The target is a WD40-like beta propeller repeat from Flavobacteriaceae: MGSESNFKTKGSPFFSSNNNIIYLGNSFSERTGNGNWSEIKKLKAPFDSLPIMRLSVSDKGTYFFDEFKRDFTGDIRYSGLVNGKHEKPKKLNAKINTGRSFHPFIAPDESYLLFDSDREGGYGDSDIYISFRQQDGSWGDPINLGNKINTAAWEAAASITPDGKFLFFNRTVGEVPYENDDYKNVNIFWVDAEIIQGLRPKE

The starting binder is a nanobody, numbered sequentially along its chain like the target: EVQLVESGGGLVQAGGSLGLSCSASGLPFSLFTVGWYRQAPGKQREFVARIRSSGSTDYADTVKGRFTISRDNAKNTVYLQMNSLKPEDTAVYYCSSLVTIYFYYWGQGTLVTVSS

The two are predicted to dock like this:
Amino acid sequence: MGSESNFKTKGSPFFSSNNNIIYLGNSFSERTGNGNWSEIKKLKAPFDSLPIMRLSVSDKGTYFFDEFKRDFTGDIRYSGLVNGKHEKPKKLNAKINTGRSFHPFIAPDESYLLFDSDREGGYGDSDIYISFRQQDGSWGDPINLGNKINTAAWEAAASITPDGKFLFFNRTVGEVPYENDDYKNVNIFWVDAEIIQGLRPKE
Amino acid sequence: EVQLVESGGGLVQAGGSLGLSCSASGLPFSLFTVGWYRQAPGKQREFVARIRSSGSTDYADTVKGRFTISRDNAKNTVYLQMNSLKPEDTAVYYCSSLVTIYFYYWGQGTLVTVSS
Repeated sequence: MGSESNFKTKGSPFFSSNNNIIYLGNSFSERTGNGNWSEIKKLKAPFDSLPIMRLSVSDKGTYFFDEFKRDFTGDIRYSGLVNGKHEKPKKLNAKINTGRSFHPFIAPDESYLLFDSDREGGYGDSDIYISFRQQDGSWGDPINLGNKINTAAWEAAASITPDGKFLFFNRTVGEVPYENDDYKNVNIFWVDAEIIQGLRPKE
Repeated sequence: EVQLVESGGGLVQAGGSLGLSCSASGLPFSLFTVGWYRQAPGKQREFVARIRSSGSTDYADTVKGRFTISRDNAKNTVYLQMNSLKPEDTAVYYCSSLVTIYFYYWGQGTLVTVSS
């Protein structure tokens, strides 16, 4: 059987837009001067102790991250960068946090947020959604990415490549999970990121 | 600690019925998809049925119309009612729940034997 006796959150990578930092849950690595990556370091308190599966960062330095809590709930929070320090995290609004919401990916300019959720009305176990930032600064109603992306399976952890060209996401494999290697239960898929522009509401 | 425990297996005559249960401790089934899988000796494990947190269900073609999956959230229990059983339904039946996209919890299994 799977080795679930020591449950831990699994960090999903996020590359900074300048490709100099890779964030891994509550940790990160920095690009060195010779093209290599530094040793993995923990983020500063309080983030170093949070059960983060995905943390993403805008060009302003704002963290958008999830917490997968011990009671199995999950929501997305954010923390702005002010004077070199991240503020106390705040919960995103109820539209984003309907059901359980995980693996946020914030656009570099904060114009949209990708995430996955088990909210009612989707195609399967969990679906990928996008919310666009409205002119008043609030987050708009989440839009399901549609049935070419979302299936009856669990889709999660969407990201956009740093060059903006591709949307990547994970999907659970087949109908039967592998018994002895939970990481083989997920395939990686990608599509042209133009799908994002097609979903953008007209102003 | 999360544990899933199947029960209700046994010996039954072909054409008969049997009800299986899967109870969880440490995991609220109301939040997750729970599935039944089975494995006959020398065969690969195969999907039988699943019930999502929404209540929607899926069945393998080989059991459709004969098996019914249901959920009782108050008892934190998922059931598999198996009717019109055939010898080819003989297997160890497992329940499983996907908690994150990467992790499945599994029960120990319960043996169902259908005699001709």

Every structure and binding outcome here is a computed prediction, and nothing was measured.

Are L31R and F103L together expected to increase the binder's affinity? Yes, an increase is expected. In CDR1, L31 lies against the target's F72 and R100, whereas arginine hydrogen-bonds to the backbone of target D71. In CDR3, F103 only grazes target D182, but leucine settles against target F68. The binder's V99 also gains a backbone hydrogen bond to target R100. Either substitution could be responsible, and both enter the reference, the best design so far.

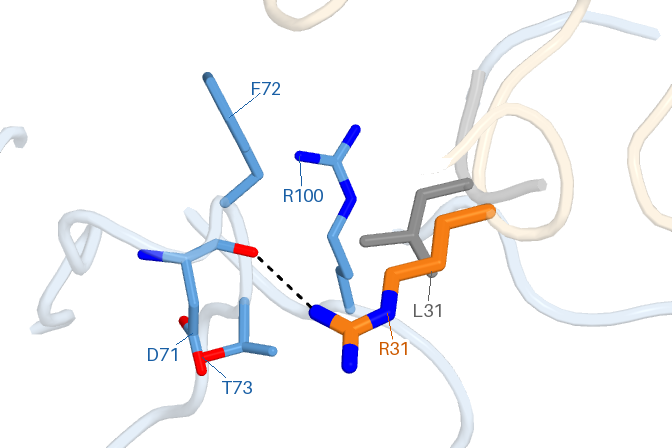
L31R near target D71, F72 and R100, with the old side chain gray, the new one orange and target residues blue. These views use one predicted model apiece and draw its polar contacts as dashes; only those that persist from model to model count as bonds in the text.

What's the predicted verdict on Y102E, in CDR3? Indifferent: no real change. Tyrosine hydrogen-bonds to target N170 and touches V186. Glutamate instead meets the target's M53 and hydrogen-bonds to its H103, as the binder shifts and its R45 loses a salt bridge to target E179. Gains and losses may cancel, and the reference stands.

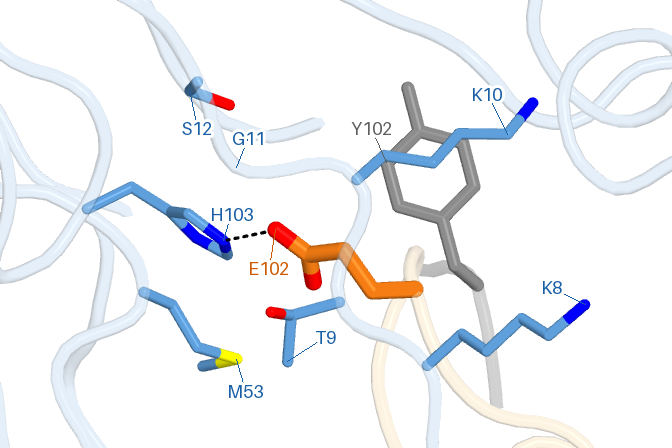
Y102E with target K10, S12, M53 and H103.

What happens to modelled binding in the Y104H mutant? It likely stays put. This CDR3 tyrosine only brushes target D181 and N185. Histidine rests on target P177, though the binder's R45 salt bridge disappears. The smaller ring seems to offer no net advantage and is not kept.

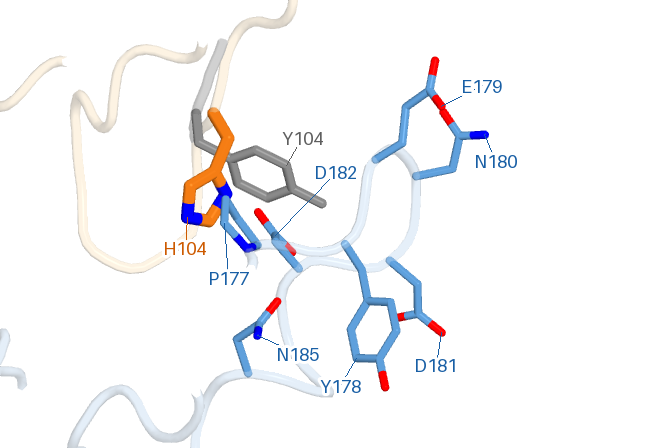
Y104H with target P177, D181 and N185.

Keep or cut P28I with L98E? Cut; predicted binding worsens sharply. In the reference, CDR1's P28 touches target F72 and CDR3's L98 touches target W154, but the mutant cannot be placed reliably. Burying a charge beside tryptophan could be costly, as could losing proline's rigidity, and the two cannot be separated here.

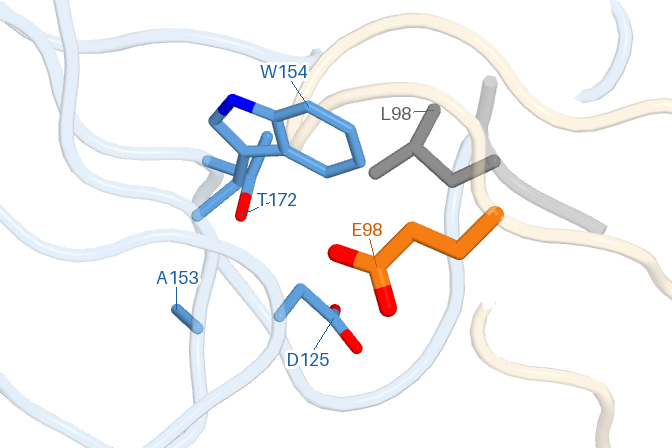
L98E laid onto the earlier design's pose, with target D125, W154 and T172.

Up, down or flat: predicted binding after I101V? Down, so isoleucine stays. This CDR3 residue nestles among the target's W154, A156, N170, T172 and V186. Valine is only one carbon smaller, yet leaves the binder's placement uncertain, which suggests that this pocket needs to be well filled.

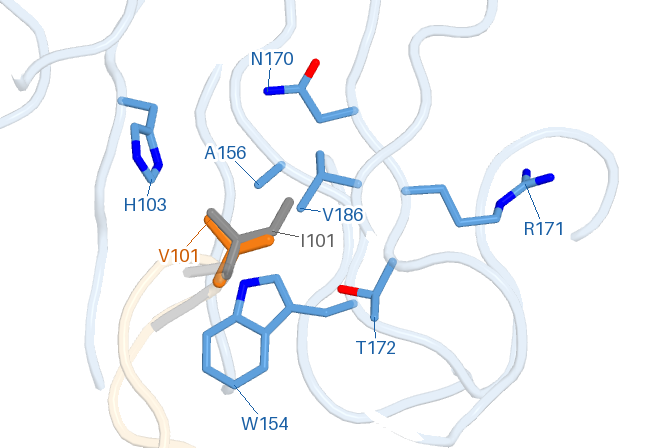
I101V among target W154, A156, N170, T172 and V186.

Is L98Q expected to raise affinity? Yes, a large increase is expected. Glutamine preserves leucine's contact with target W154 and adds a hydrogen bond to target T172, while the neighboring binder residue I101 reaches target R171. A neutral amide can lie against a ring and satisfy a polar partner too, which probably outweighs the loosening of CDR1 from target D71 and F72. Q98 joins the reference.

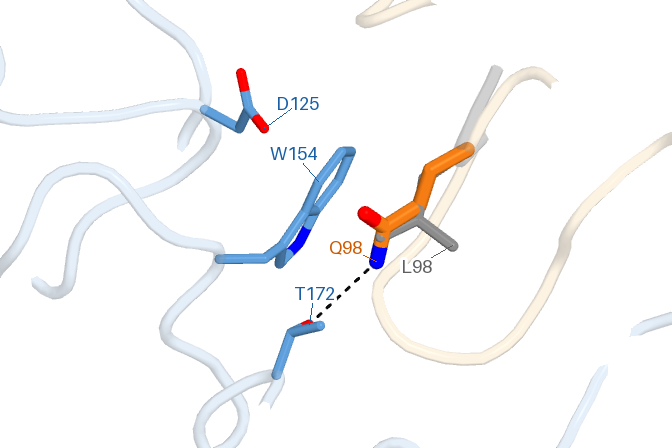
L98Q with target D125, W154 and T172.

What's the computed verdict on Y102R with Y105W, both in CDR3? Unfavorable: weaker binding. Y102 spans the target's K10, D182, Y183 and V186 and hydrogen-bonds to N170; arginine retains only V186. Y105 touches target N6 and F72 and hydrogen-bonds to the N6 backbone; tryptophan retains only F72. The binder's Q98 also loses its bond to target T172. New polar contacts elsewhere apparently fail to compensate, and both tyrosines stay.

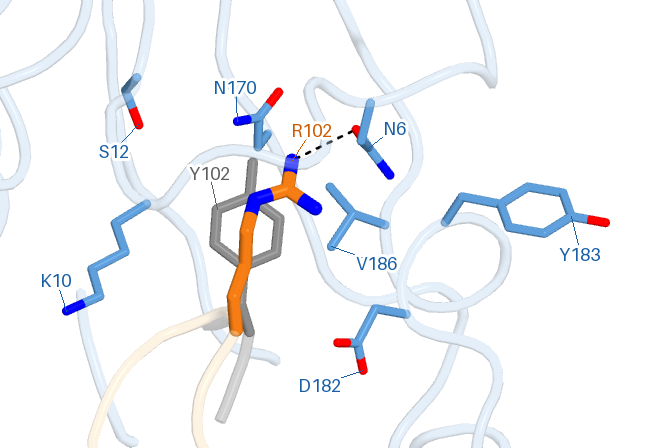
Y102R with target K10, N170, D182, Y183 and V186.

What happens to predicted binding with V99F and I101K? It likely falls steeply, and both are discarded. In CDR3, V99 sits against target F68 and F72, and I101 fills the pocket by target W154. No dependable arrangement emerges for the mutant. Phenylalanine may crowd the target's rings, or lysine may bring a charge into a largely nonpolar space.

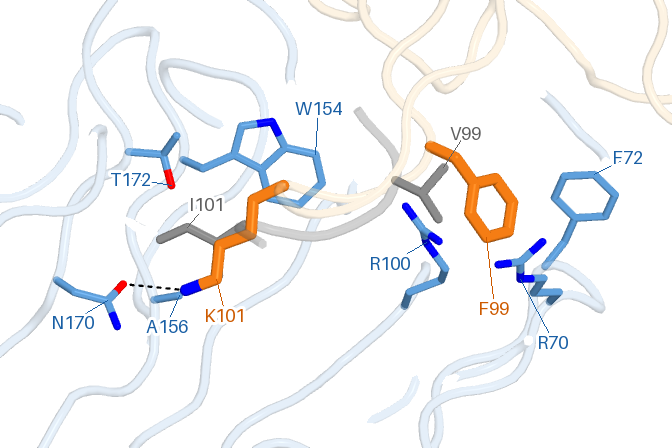
I101K and V99F with target F72, R100, W154 and A156.

Keep or cut T100Y with L103Q? Cut; modelled binding worsens. CDR3's T100 touches target M53 and F68, and tyrosine extends to the target's F102 and W154 as well. Glutamine at 103 meets target F68, as leucine does. But the binder shifts, pulling its framework residue Y37 off target V176 and P177, and its R45 off V176. Extra local contact may come at the expense of the wider fit.

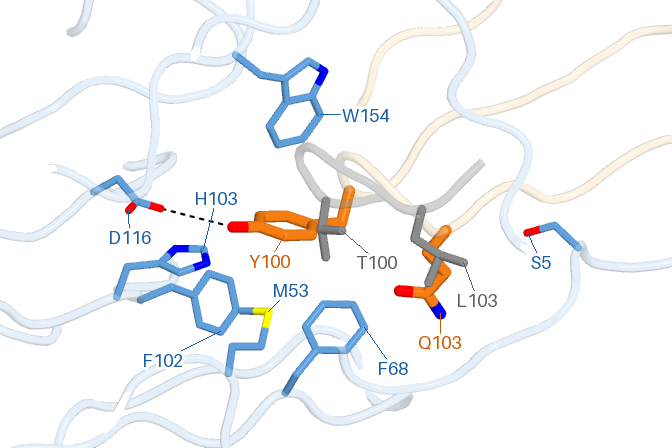
T100Y and L103Q with target M53, F68, F102 and W154.

Up, down or flat: predicted binding after R50N with Y104F? Up, and both enter the reference. CDR2's R50 hardly reaches target E175, and asparagine finds no lasting partner. Phenylalanine at 104 lies on target P177 and N185 just as tyrosine does, while the binder's F32 regains target F72. These small contact changes do not clearly explain the gain.

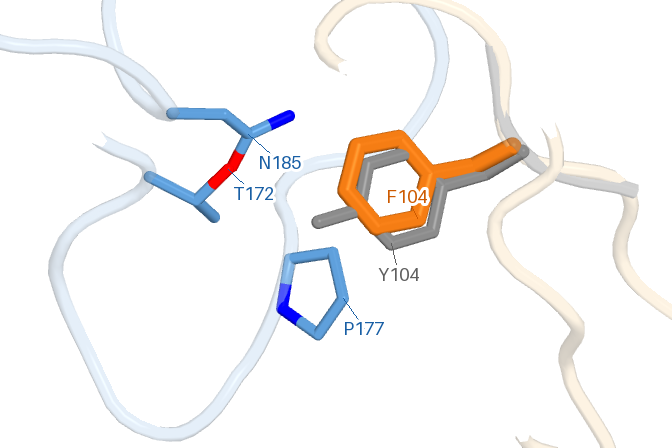
Y104F with target T172, P177 and N185.

Is Y102E expected to increase affinity on this updated reference? No; a decrease is expected, and tyrosine stays. Glutamate hydrogen-bonds to the target's S12 and H103 but gives up tyrosine's contacts with K10, D182, V186 and N170. The binder shifts, its V2 losing target N6 and its Y37 losing target P177. A substitution that was neutral earlier can be costly once the surrounding design changes.

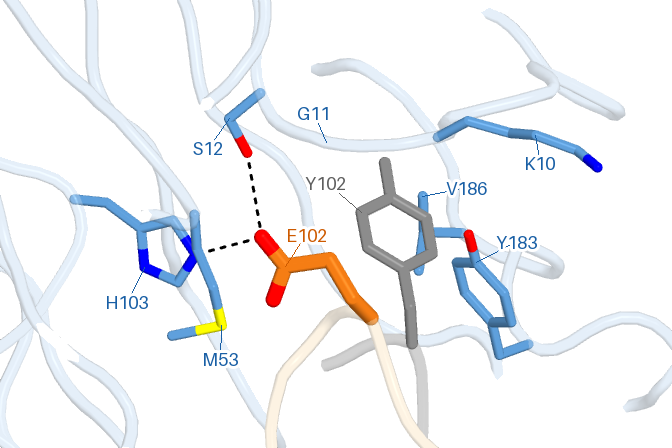
Y102E with target K10, S12, M53, H103 and V186.

What's the predicted verdict on T33P with F104Y? Unfavorable: weaker binding, so neither is adopted. CDR1's T33 hydrogen-bonds to target D125. Proline touches D125 and W154 but has no hydrogen to donate. Tyrosine at 104 stays on target P177 and hydrogen-bonds to N185. The lost threonine bond is a plausible cause, though this pair alone cannot establish it.

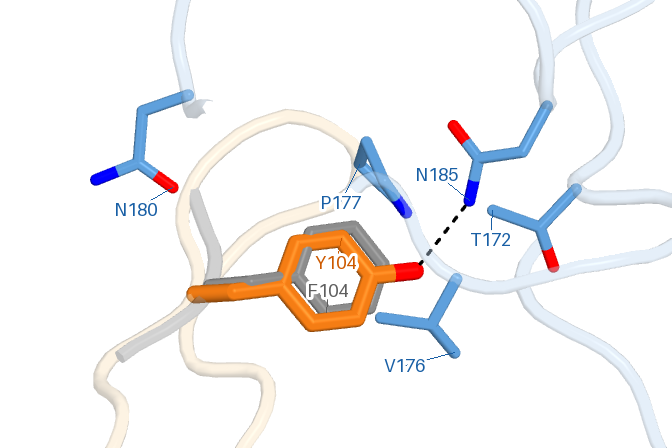
F104Y with target P177 and N185.

What happens to modelled binding with F104Y alone? It likely stays put, and the reference keeps phenylalanine. Either ring rests on target P177, and tyrosine's loss of the N185 contact seems to matter little. This points to T33P as the liability in the previous mutant, and suggests that R50N contributed more than Y104F to their joint gain.

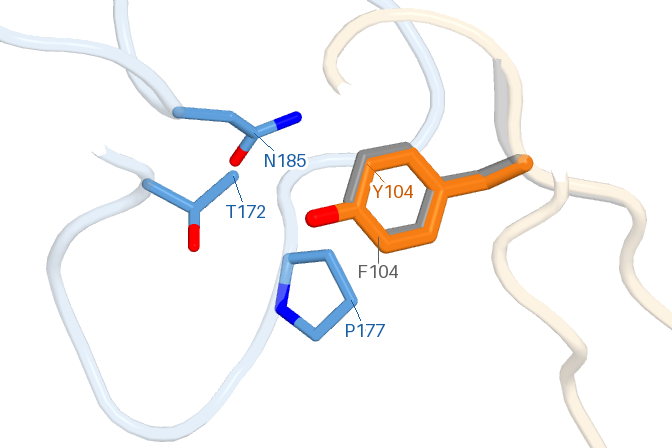
F104Y with target T172, P177 and N185.

Keep or cut L27H with T33Y, both in CDR1? Cut; predicted binding worsens greatly. Histidine touches target F72 as leucine does, but tyrosine at 33 scarcely reaches target D125 and loses threonine's hydrogen bond. The binder shifts: its R52 forms a salt bridge with D125, while its V2, F32 and R45 lose target N6, F72 and V176, respectively. A bulky ring may fit poorly at 33, although L27H could share the blame.

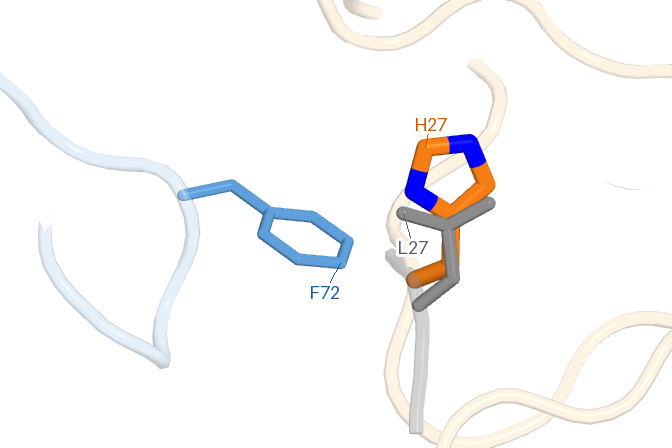
L27H beside target F72.

Up, down or flat: predicted binding after F32Y with I101L? Far down, and neither is kept. CDR1's F32 contacts target F72 and R100, while tyrosine holds only R100. Leucine at 101 remains in the pocket but misses target R171, and the binder's V2 and Y105 lose their hydrogen bonds to target N6. An added hydroxyl or a moved branch could each disturb a close fit.

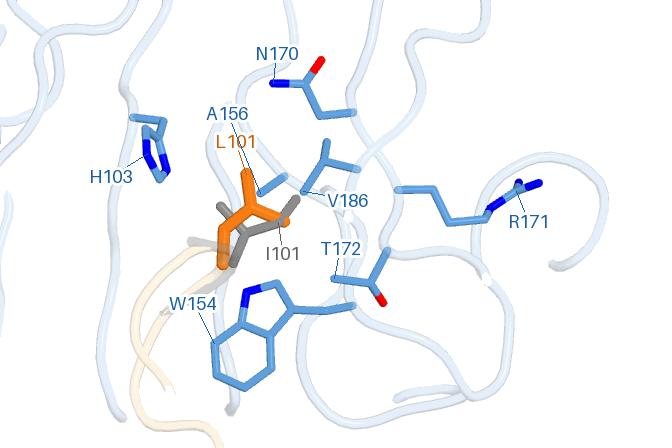
I101L among target W154, A156, N170, R171 and V186.

Is Y102L expected to increase affinity? No; a decrease is expected, and the reference is unchanged. Leucine keeps target V186 but loses K10, D182 and the hydrogen bond to N170. The binder's V2 and Y105 again release target N6. Hydrophobicity alone seems unable to replace tyrosine's reach and hydroxyl.

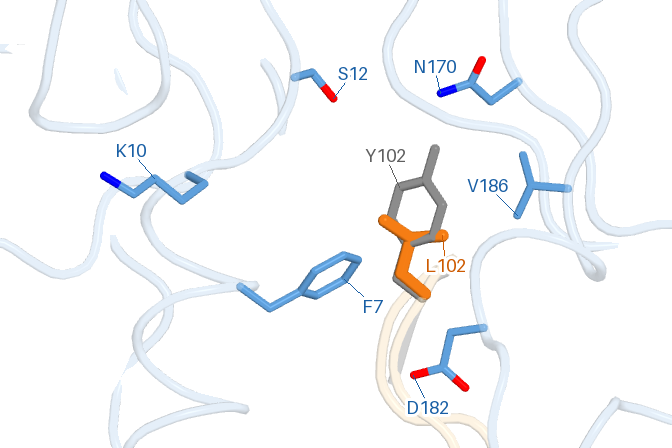
Y102L with target K10, N170, D182 and V186.

The best design overall carries L31R, R50N, L98Q, F103L and Y104F. It has a confidently modelled interface and is predicted to bind far better than the start: EVQLVESGGGLVQAGGSLGLSCSASGLPFSRFTVGWYRQAPGKQREFVANIRSSGSTDYADTVKGRFTISRDNAKNTVYLQMNSLKPEDTAVYYCSSQVTIYLFYWGQGTLVTVSS

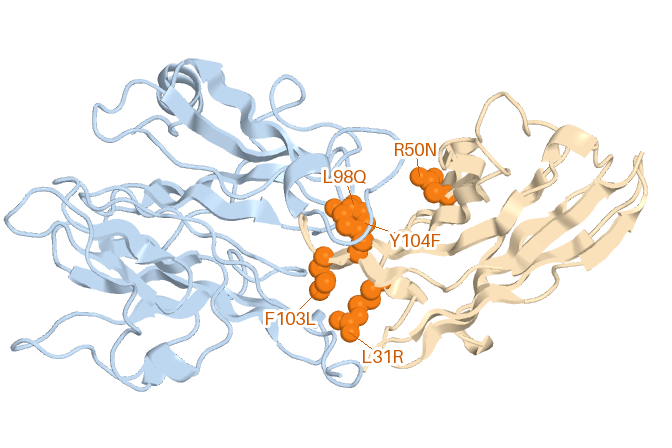
The whole final complex, with the target pale blue, the binder pale orange and side chains that differ from the start as orange spheres.

The predictions favor a binder that holds this target mainly through CDR3. They favor neutral, polar glutamine at 98 to pair with target W154 and T172, isoleucine at 101 to fill the pocket by target W154, A156 and V186, and tyrosine at 102 to reach target N170. Around target F68, the best design keeps compact V99, T100 and L103. Position 104 accepts phenylalanine or tyrosine against target P177, and Y105 links target N6 and F72.

Outside CDR3, the predictions favor keeping F32 on target F72 and R100, a small hydrogen-bond donor at 33 for target D125, and framework Y37 and R45 on the target loop from V176 to E179. Position 50 needs no arginine. They disfavor shrinking I101 or replacing Y102. On the less certain evidence of paired substitutions, they also disfavor charge at 98 or 101, leucine at 101, bulk at 99 or 100, and proline or tyrosine at 33. New contacts that shift the whole binder bring no predicted benefit in these mutants.